The target was an ATPase/histidine kinase/DNA gyrase B/HSP90 domain protein from Candidatus Giovannonibacteria, possibly a single domain of it.

Target sequence: MKKILIIDDDRDFSRLLIGLLSKKYKIFAAYDGEEGLLKTNEIKPDLIILDLKMPKMNGIEFLKKIQTGNQTGELPIPILIVSNLDDTEKISEGIALGVRGYIIKSEENFLTIEQDIDRILL

Starting nanobody binder, numbered sequentially along the chain: QVQLQESGGGLVAAGGSLRLSCAASGNVDSIRAMGWYRQAPGKERELVASITSDGTIVYADSVKGRFTISRDNAKNTVYLAMASLKPEDTAVYYCAALAVLPGTSGRYPSPFEKYWGQGTQVTVSS

This is the structural model for those sequences.
Amino acid sequence: MKKILIIDDDRDFSRLLIGLLSKKYKIFAAYDGEEGLLKTNEIKPDLIILDLKMPKMNGIEFLKKIQTGNQTGELPIPILIVSNLDDTEKISEGIALGVRGYIIKSEENFLTIEQDIDRILL
Amino acid sequence: QVQLQESGGGLVAAGGSLRLSCAASGNVDSIRAMGWYRQAPGKERELVASITSDGTIVYADSVKGRFTISRDNAKNTVYLAMASLKPEDTAVYYCAALAVLPGTSGRYPSPFEKYWGQGTQVTVSS
Repeated sequence: MKKILIIDDDRDFSRLLIGLLSKKYKIFAAYDGEEGLLKTNEIKPDLIILDLKMPKMNGIEFLKKIQTGNQTGELPIPILIVSNLDDTEKISEGIALGVRGYIIKSEENFLTIEQDIDRILL
Repeated sequence: QVQLQESGGGLVAAGGSLRLSCAASGNVDSIRAMGWYRQAPGKERELVASITSDGTIVYADSVKGRFTISRDNAKNTVYLAMASLKPEDTAVYYCAALAVLPGTSGRYPSPFEKYWGQGTQVTVSS
């Protein structure tokens, strides 16, 4: 069973994704970028779902550290950004860093999030 | 489908310059970012520089101030101008593109597919 790490400080959103995905995937959660780095090393997930706005270490800082600080090279794990509509500059920076996609947080996009994940993992 | 073709690699003395080119073909309208990665012997592939279709640029810290990425949208080509080359810049340089998968809306949010060129060797002699 493929492993997904959700890194998002919004606990309600993480709980929503767990409810949508746990029948198909083993889901883990981290609630800031520093916890996310630690859990990435411990769990070695097959996919990271990453929010851009988080306390302690934001999502762009996470992307840079996972790429350069611990294992230089391309992003070692596929990363899917989830973000609000008004983060376009940070979304573009994530795209430049090589993320595998992004999803704007909205009710309509959550209906297709499993399909997007399946296209990356399966 | 996107195809990428690199050119411009070669042998150069330390302190010298090279300019790499990467031409994209196929479904080029689906491309959202293009960039350069490199892999030195015995090391993992690393990002060197990337540029998005809206002009956002990222550089690896090791090349900032020495390398410049640019894009010619009319030619669907990205360039990497490499100056002040060092022996540690010796690597195979790969062009990469992130493109929206066929059958998606082509808008945010969409998953990306990553495409790679065959690579071009850059060798910097001491």

All structures and binding outcomes below were predicted computationally, and none was measured.

## Candidate 1: L101Y

L101Y was predicted to leave the stability of the complex essentially unchanged. In the binder's CDR3, Leu101 lay against Arg119 on a target helix, and tyrosine kept that contact. The aromatic ring apparently offered no advantage over leucine, and the starting design remained the incumbent.

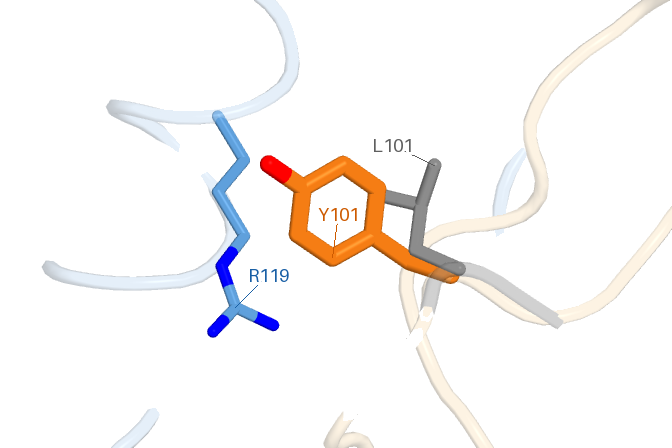
L101Y beside target Arg119, with the old side chain in gray, the new one in orange and target residues in blue. The close-ups each come from a single predicted structure, whose polar contacts are dashed; the text counts only contacts that most of the models share.

## Candidate 2: T52M/L98F

T52M/L98F was predicted to destabilize the complex greatly. Binder Thr52, in CDR2, had rested on the target's helical residues Ile95 and Ala96, while CDR3 Leu98 met target Ile95 and Gly98. The candidate could not be placed reliably on the target and was dropped. Two larger side chains may have crowded the surface around Ile95, although either could have been responsible.

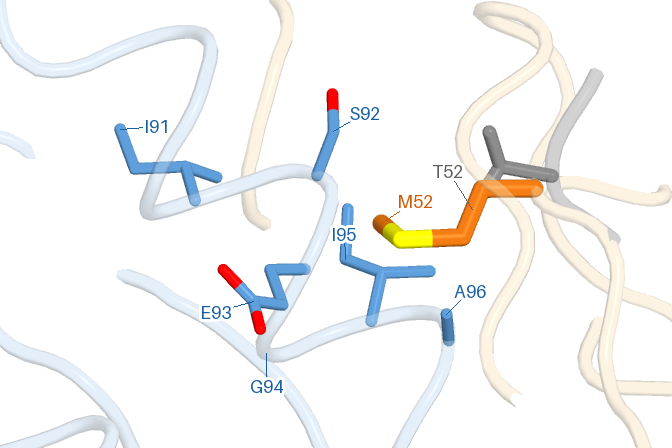
T52M laid onto the earlier design's pose, near target Ile95 and Ala96.

## Candidate 3: F112R

A large predicted destabilization followed F112R. The binder's CDR3 Phe112 had nestled against target Ile95, Arg100, Gly101 and Tyr102, with its backbone hydrogen-bonded to Arg100. With arginine, no dependable binding geometry emerged. Trading a hydrophobic ring for a positive charge beside a target arginine probably removed an anchor, and the incumbent kept phenylalanine.

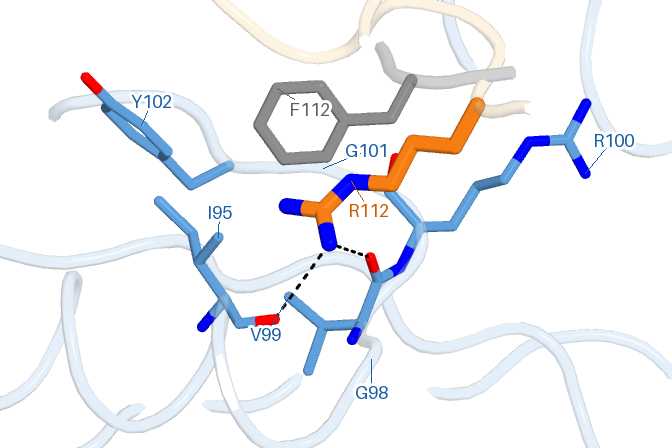
F112R among target Ile95, Arg100, Gly101 and Tyr102.

## Candidate 4: L98M

L98M had no appreciable effect on predicted stability. Whereas binder Leu98 sat against target Ile95 and Gly98, methionine only grazed Gly98 and Val99. A flexible, nonpolar side chain of similar size thus seemed acceptable despite the lighter contact, but it was not adopted.

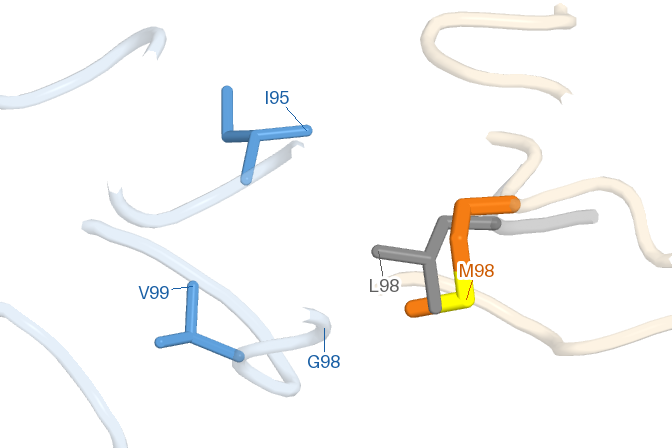
L98M near target Ile95, Gly98 and Val99.

## Candidate 5: D54K/L98Y/R107K

Together, D54K/L98Y/R107K were predicted to destabilize the complex severely. In the incumbent, CDR2 Asp54 hydrogen-bonded to target Ser92, Leu98 covered target Ile95 and Gly98, and CDR3 Arg107 brushed target Tyr102. The candidate's position on the target was uncertain, and it was discarded. Loss of the aspartate's hydrogen bond and crowding by tyrosine were both plausible causes.

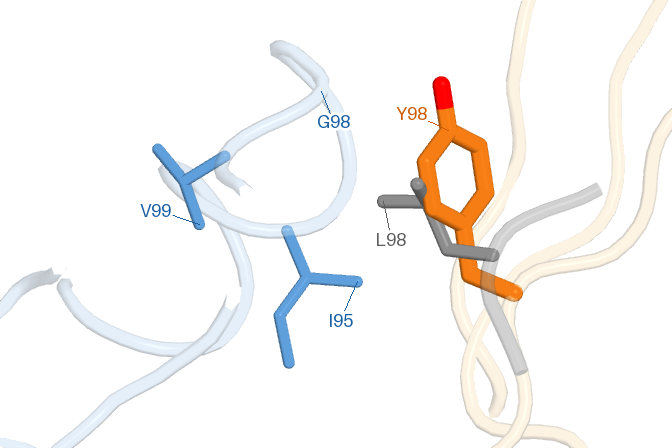
L98Y with target Ile95, Gly98 and Val99.

## Candidate 6: S50F/Y108L

With S50F/Y108L, the complex was predicted to be far less stable. Binder Ser50, in CDR2, had touched target Ala96 and hydrogen-bonded to its backbone, and CDR3 Tyr108 had leaned on target Tyr102. No convincing arrangement was found for the candidate. Phenylalanine lacks serine's hydroxyl and needs much more room, but its effect could not be separated from that of Y108L. Neither substitution was kept.

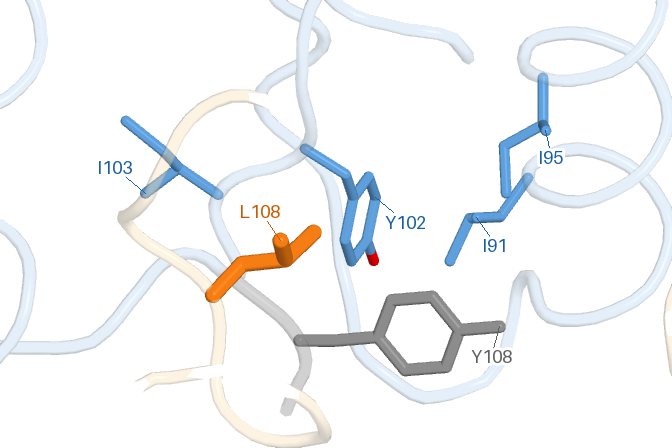
Y108L near target Ile95, Tyr102 and Ile103.

## Candidate 7: S50M/L98F/S110Y

S50M/L98F/S110Y was predicted to destabilize the complex markedly. All three substitutions added bulk to the binder: at Ser50 against target Ala96, at Leu98 against target Ile95, and at CDR3 Ser110, which had skimmed target Gly101 and Tyr102. The model could not settle on a binding mode, possibly because the larger residues held the surfaces apart. The incumbent stood.

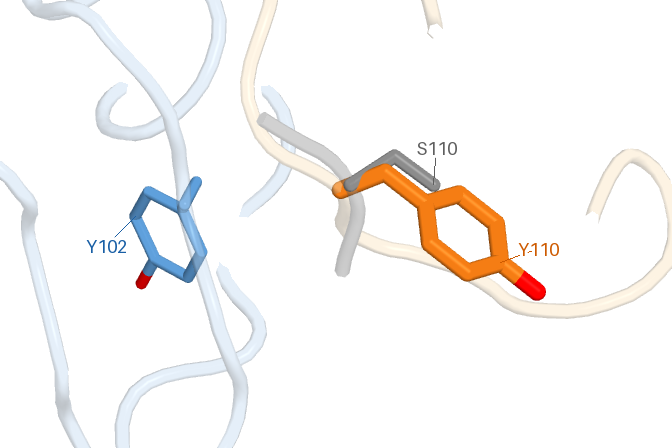
S110Y beside target Tyr102.

## Candidate 8: L98W

L98W alone produced a large predicted destabilization. The fit of binder Leu98 against target Ile95 and Gly98 gave way to an unresolved placement of the nanobody, and leucine was retained. Since methionine had been tolerated, the site probably lacked room for so large and rigid a ring. Crowding may also have affected the earlier candidates with phenylalanine or tyrosine there.

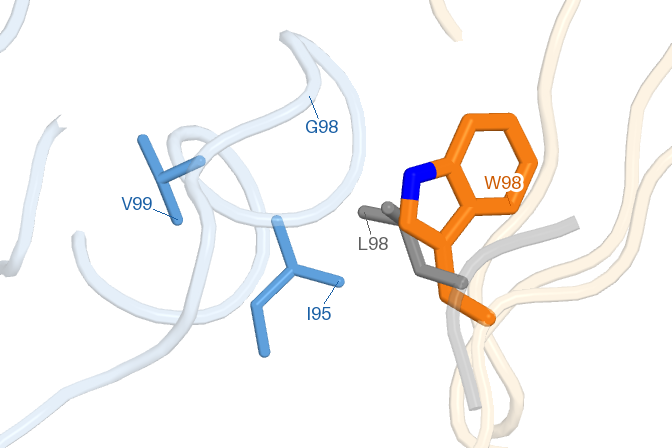
L98W next to target Ile95, Gly98 and Val99.

## Candidate 9: T52K/P102K/F112Y

For T52K/P102K/F112Y, the prediction was a strongly destabilized complex. Binder Thr52 and Phe112 had both contacted target Ile95, whereas CDR3 Pro102 had no persistent partner. The candidate yielded no trustworthy docking and was set aside. A charge at the first site or a hydroxyl at the second may have suited that nonpolar surface poorly, and losing proline may have loosened the loop.

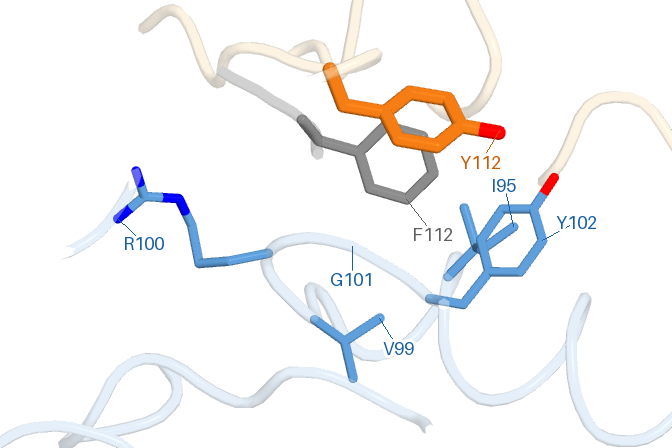
F112Y laid onto the earlier design's pose, with target Ile95, Arg100, Gly101 and Tyr102.

## Candidate 10: L101M

L101M was predicted to stabilize the complex. Binder Met101 lay against target Arg119, just as leucine and tyrosine had, so the contacts did not explain the gain. An unbranched, flexible side chain may have followed the arginine's aliphatic stem more closely. This candidate became the incumbent.

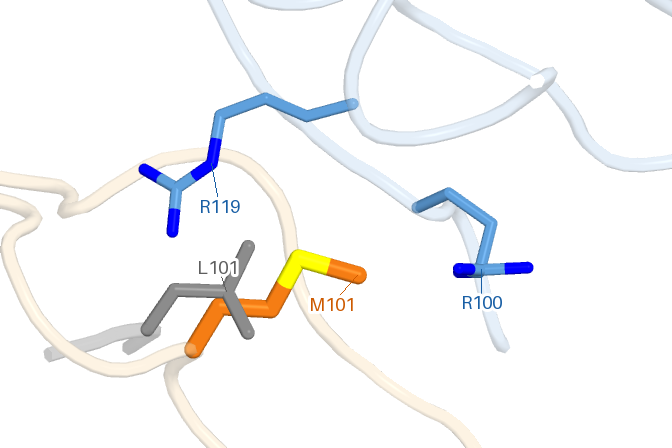
L101M with target Arg100 and Arg119.

## Candidate 11: P109S/P111L

P109S/P111L, both in CDR3, stabilized the predicted complex. Binder Pro109 had no lasting contact in the incumbent, whereas serine reached Ile103 on a target strand. Binder Leu111 kept proline's contacts with target Asp116 and Arg119 but not Ile120.

Elsewhere, binder Tyr108 formed a backbone-to-backbone hydrogen bond with target Ile104, and binder Thr56 and Thr104 met target Glu93 and Arg119, respectively. Binder Met101 lost its packing on Arg119, and binder Pro102 its backbone hydrogen bond to it. Removing the prolines may have freed CDR3 to pair with the target strand. Both substitutions joined L101M in the new incumbent.

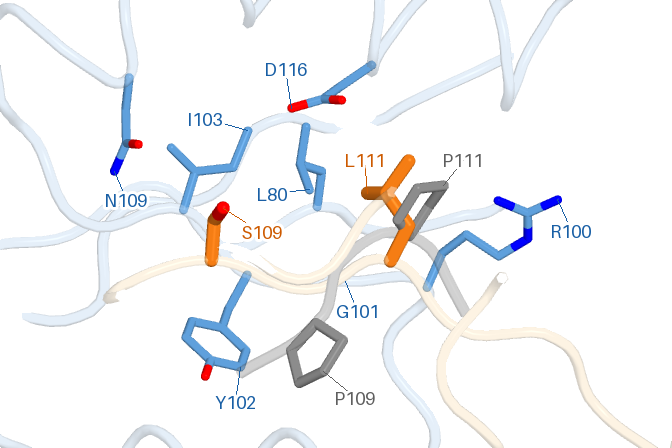
P111L and P109S near target Tyr102, Ile103 and Asp116.

## Candidate 12: Y108L/S109V/L111D

Y108L/S109V/L111D was predicted to destabilize the complex substantially. Binder Leu108 lost tyrosine's packing and backbone bond with target Ile104, and Val109 lost serine's contact with target Ile103, leaving both with only glancing contacts. Binder Asp111 formed salt bridges with target Arg100 and Arg119 in place of leucine's packing. These apparently could not offset the losses, and the candidate was rejected.

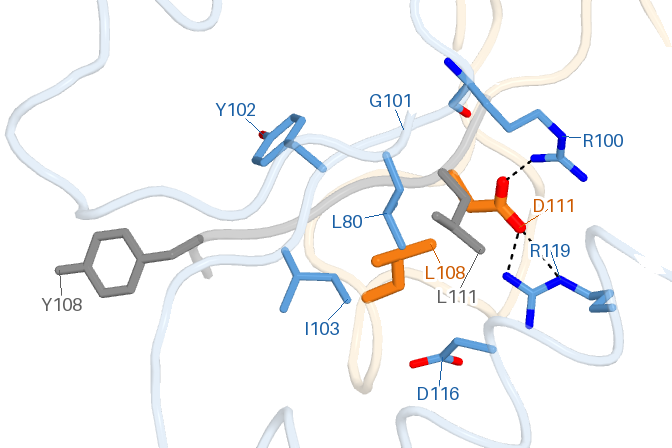
Y108L and L111D, with the old binder laid onto the new pose, near target Arg100, Tyr102, Ile103 and Arg119.

## Candidate 13: E113N

Predicted stability was about the same after E113N. The binder's CDR3 Glu113 had no consistent target contact, and asparagine made only a faint one with target Arg100. The charge at this peripheral position seemed to matter little, and the incumbent was unchanged.

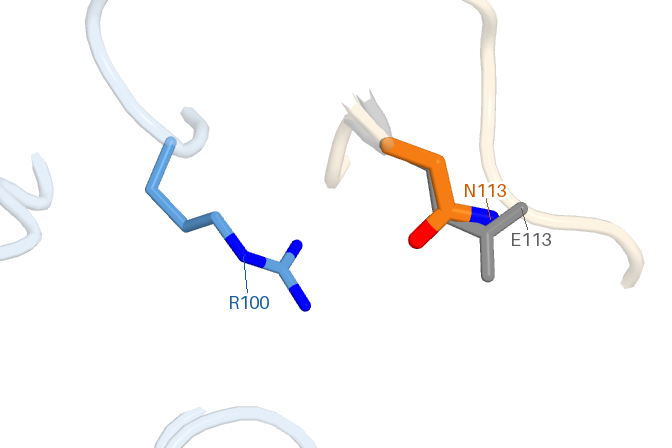
E113N beside target Arg100.

## Candidate 14: L98N/S109F/S110N

L98N/S109F/S110N was predicted to destabilize the complex. Binder Asn98 exchanged leucine's packing on target Ile95 and Gly98 for a hydrogen bond to the Ile95 backbone. Binder Phe109 kept target Ile103 and added Asp116, while Asn110 retained serine's contacts with target Tyr102 and added a hydrogen bond. Binder Leu111 shifted from target Asp116 to Ile120, and Tyr108 gained contact with target Asn109. Lost nonpolar packing at binder position 98 may have outweighed the additions, though this was not isolated. None of the substitutions was retained.

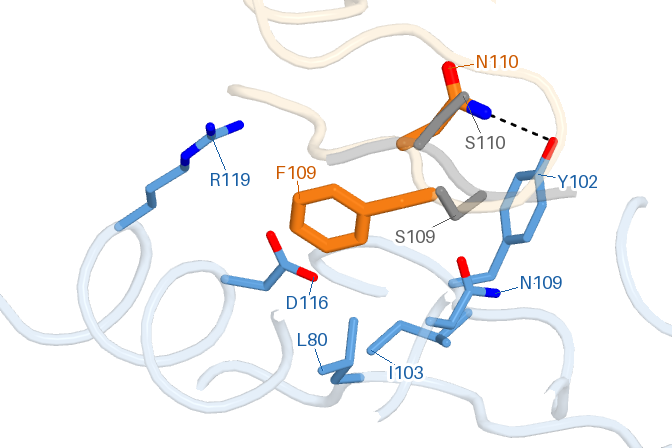
S109F and S110N with target Tyr102, Ile103 and Asp116.

## Candidate 15: M101Q/L111K

M101Q/L111K led to a sharp predicted destabilization. Binder Met101 had only brushed target Arg100 in the incumbent, and glutamine found no regular partner. Binder Lys111 touched target Ile120 but gave up leucine's contacts with Asp116 and Arg119. A positive charge near the target's arginines was a plausible liability, and the pair was not carried forward.

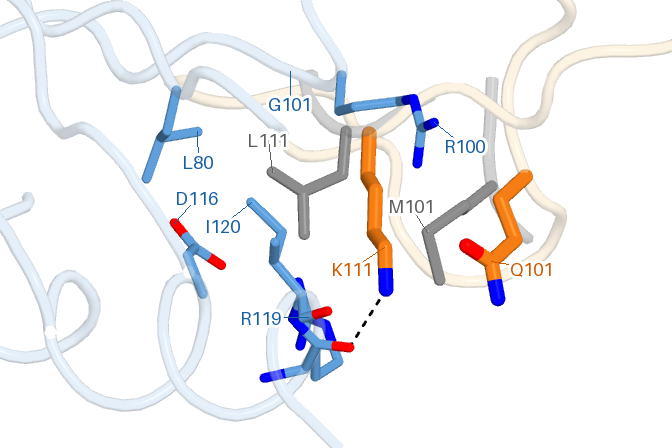
L111K and M101Q near target Arg100, Asp116, Arg119 and Ile120.

## Candidate 16: S50N/S110G/L111Y

The complex was predicted to be heavily destabilized by S50N/S110G/L111Y. Binder Asn50 preserved serine's interactions with target Ala96. Binder Gly110 kept the backbone bond to target Tyr102 but lost the packing against it. Binder Tyr111 retained leucine's contacts, added target Ile120 and hydrogen-bonded to Arg119, from which binder Thr104 withdrew. These changes did not readily explain so large an effect, although glycine may have made the loop too flexible. The incumbent was kept.

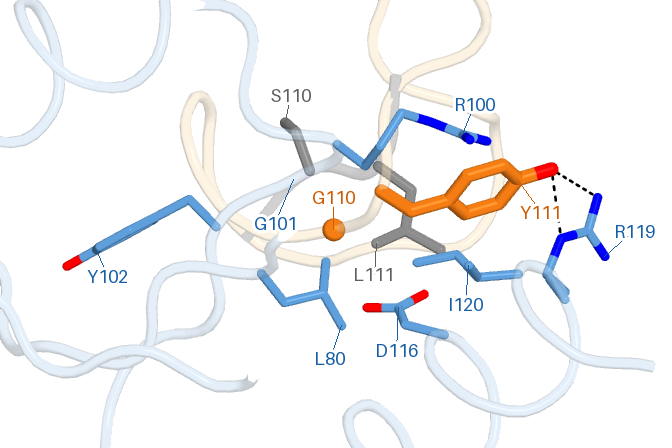
L111Y and S110G with target Tyr102, Asp116, Arg119 and Ile120.

## Candidate 17: G106R/S109H/E113N

G106R/S109H/E113N was predicted to stabilize the complex. In CDR3, Gly106 had made no sustained contact, whereas arginine formed a salt bridge with target Glu108 and hydrogen bonds to target Asn109 and Thr112. Binder His109 kept serine's contact with target Ile103, reached target Asn109 and hydrogen-bonded to Asp116. Binder Asn113 again only grazed target Arg100.

Binder Met101 also returned to target Arg119 and met Ile120, and framework Leu47 gained a backbone bond with target Gln67. Because E113N alone had been neutral, the gain probably came from arginine, histidine or both engaging the acidic, polar face of the target helix. All three substitutions entered the incumbent.

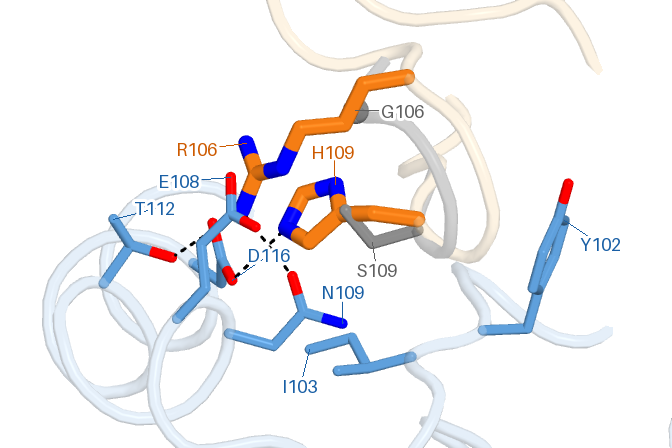
S109H and G106R with target Ile103, Glu108, Asn109, Thr112 and Asp116.

## The resulting design and the target's preferences

Candidate 17 was the best design overall. It differed from the start by L101M/G106R/P109H/P111L/E113N and was predicted to form a far more stable complex, with a confidently modelled interface.

Final sequence: QVQLQESGGGLVAAGGSLRLSCAASGNVDSIRAMGWYRQAPGKERELVASITSDGTIVYADSVKGRFTISRDNAKNTVYLAMASLKPEDTAVYYCAALAVMPGTSRRYHSLFNKYWGQGTQVTVSS

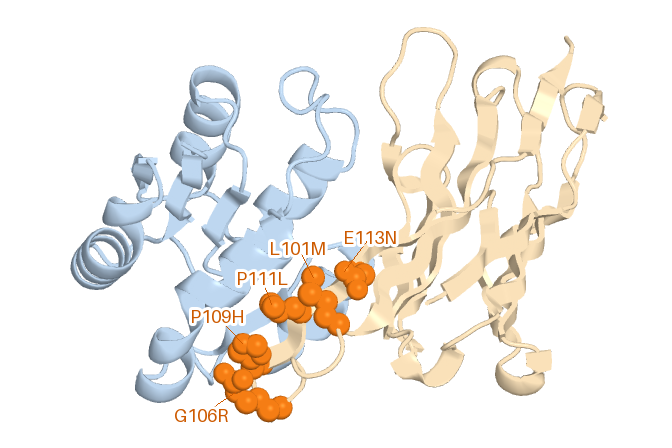
The final complex, with the target in pale blue, the binder in pale orange and side chains that differ from the start as orange spheres.

Around target Ser92 to Gly98, the predictions favored a close fit: small, polar Ser50, Thr52 and Asp54 in CDR2, a medium-sized aliphatic residue at binder position 98, and Phe112 between target Ile95 and Tyr102. Along the target strand, they favored a CDR3 whose Tyr108 and Ser110 paired through their backbones with target Ile104 and Tyr102. On the helix from target Glu108 to Ile120, they favored binder Arg106 and His109 facing the acidic and polar residues, and nonpolar Met101 and Leu111 against target Arg119.

The clearest substitutions to avoid were tryptophan at binder position 98 and arginine at 112, each strongly destabilizing on its own in the predictions. Larger residues at binder positions 50 and 52, leucine at 108, and charged or aromatic residues at 111 were disfavored only in combinations, so their individual effects remained uncertain. Overall, the predictions favored new polar contacts when the existing nonpolar packing and backbone pairing were preserved.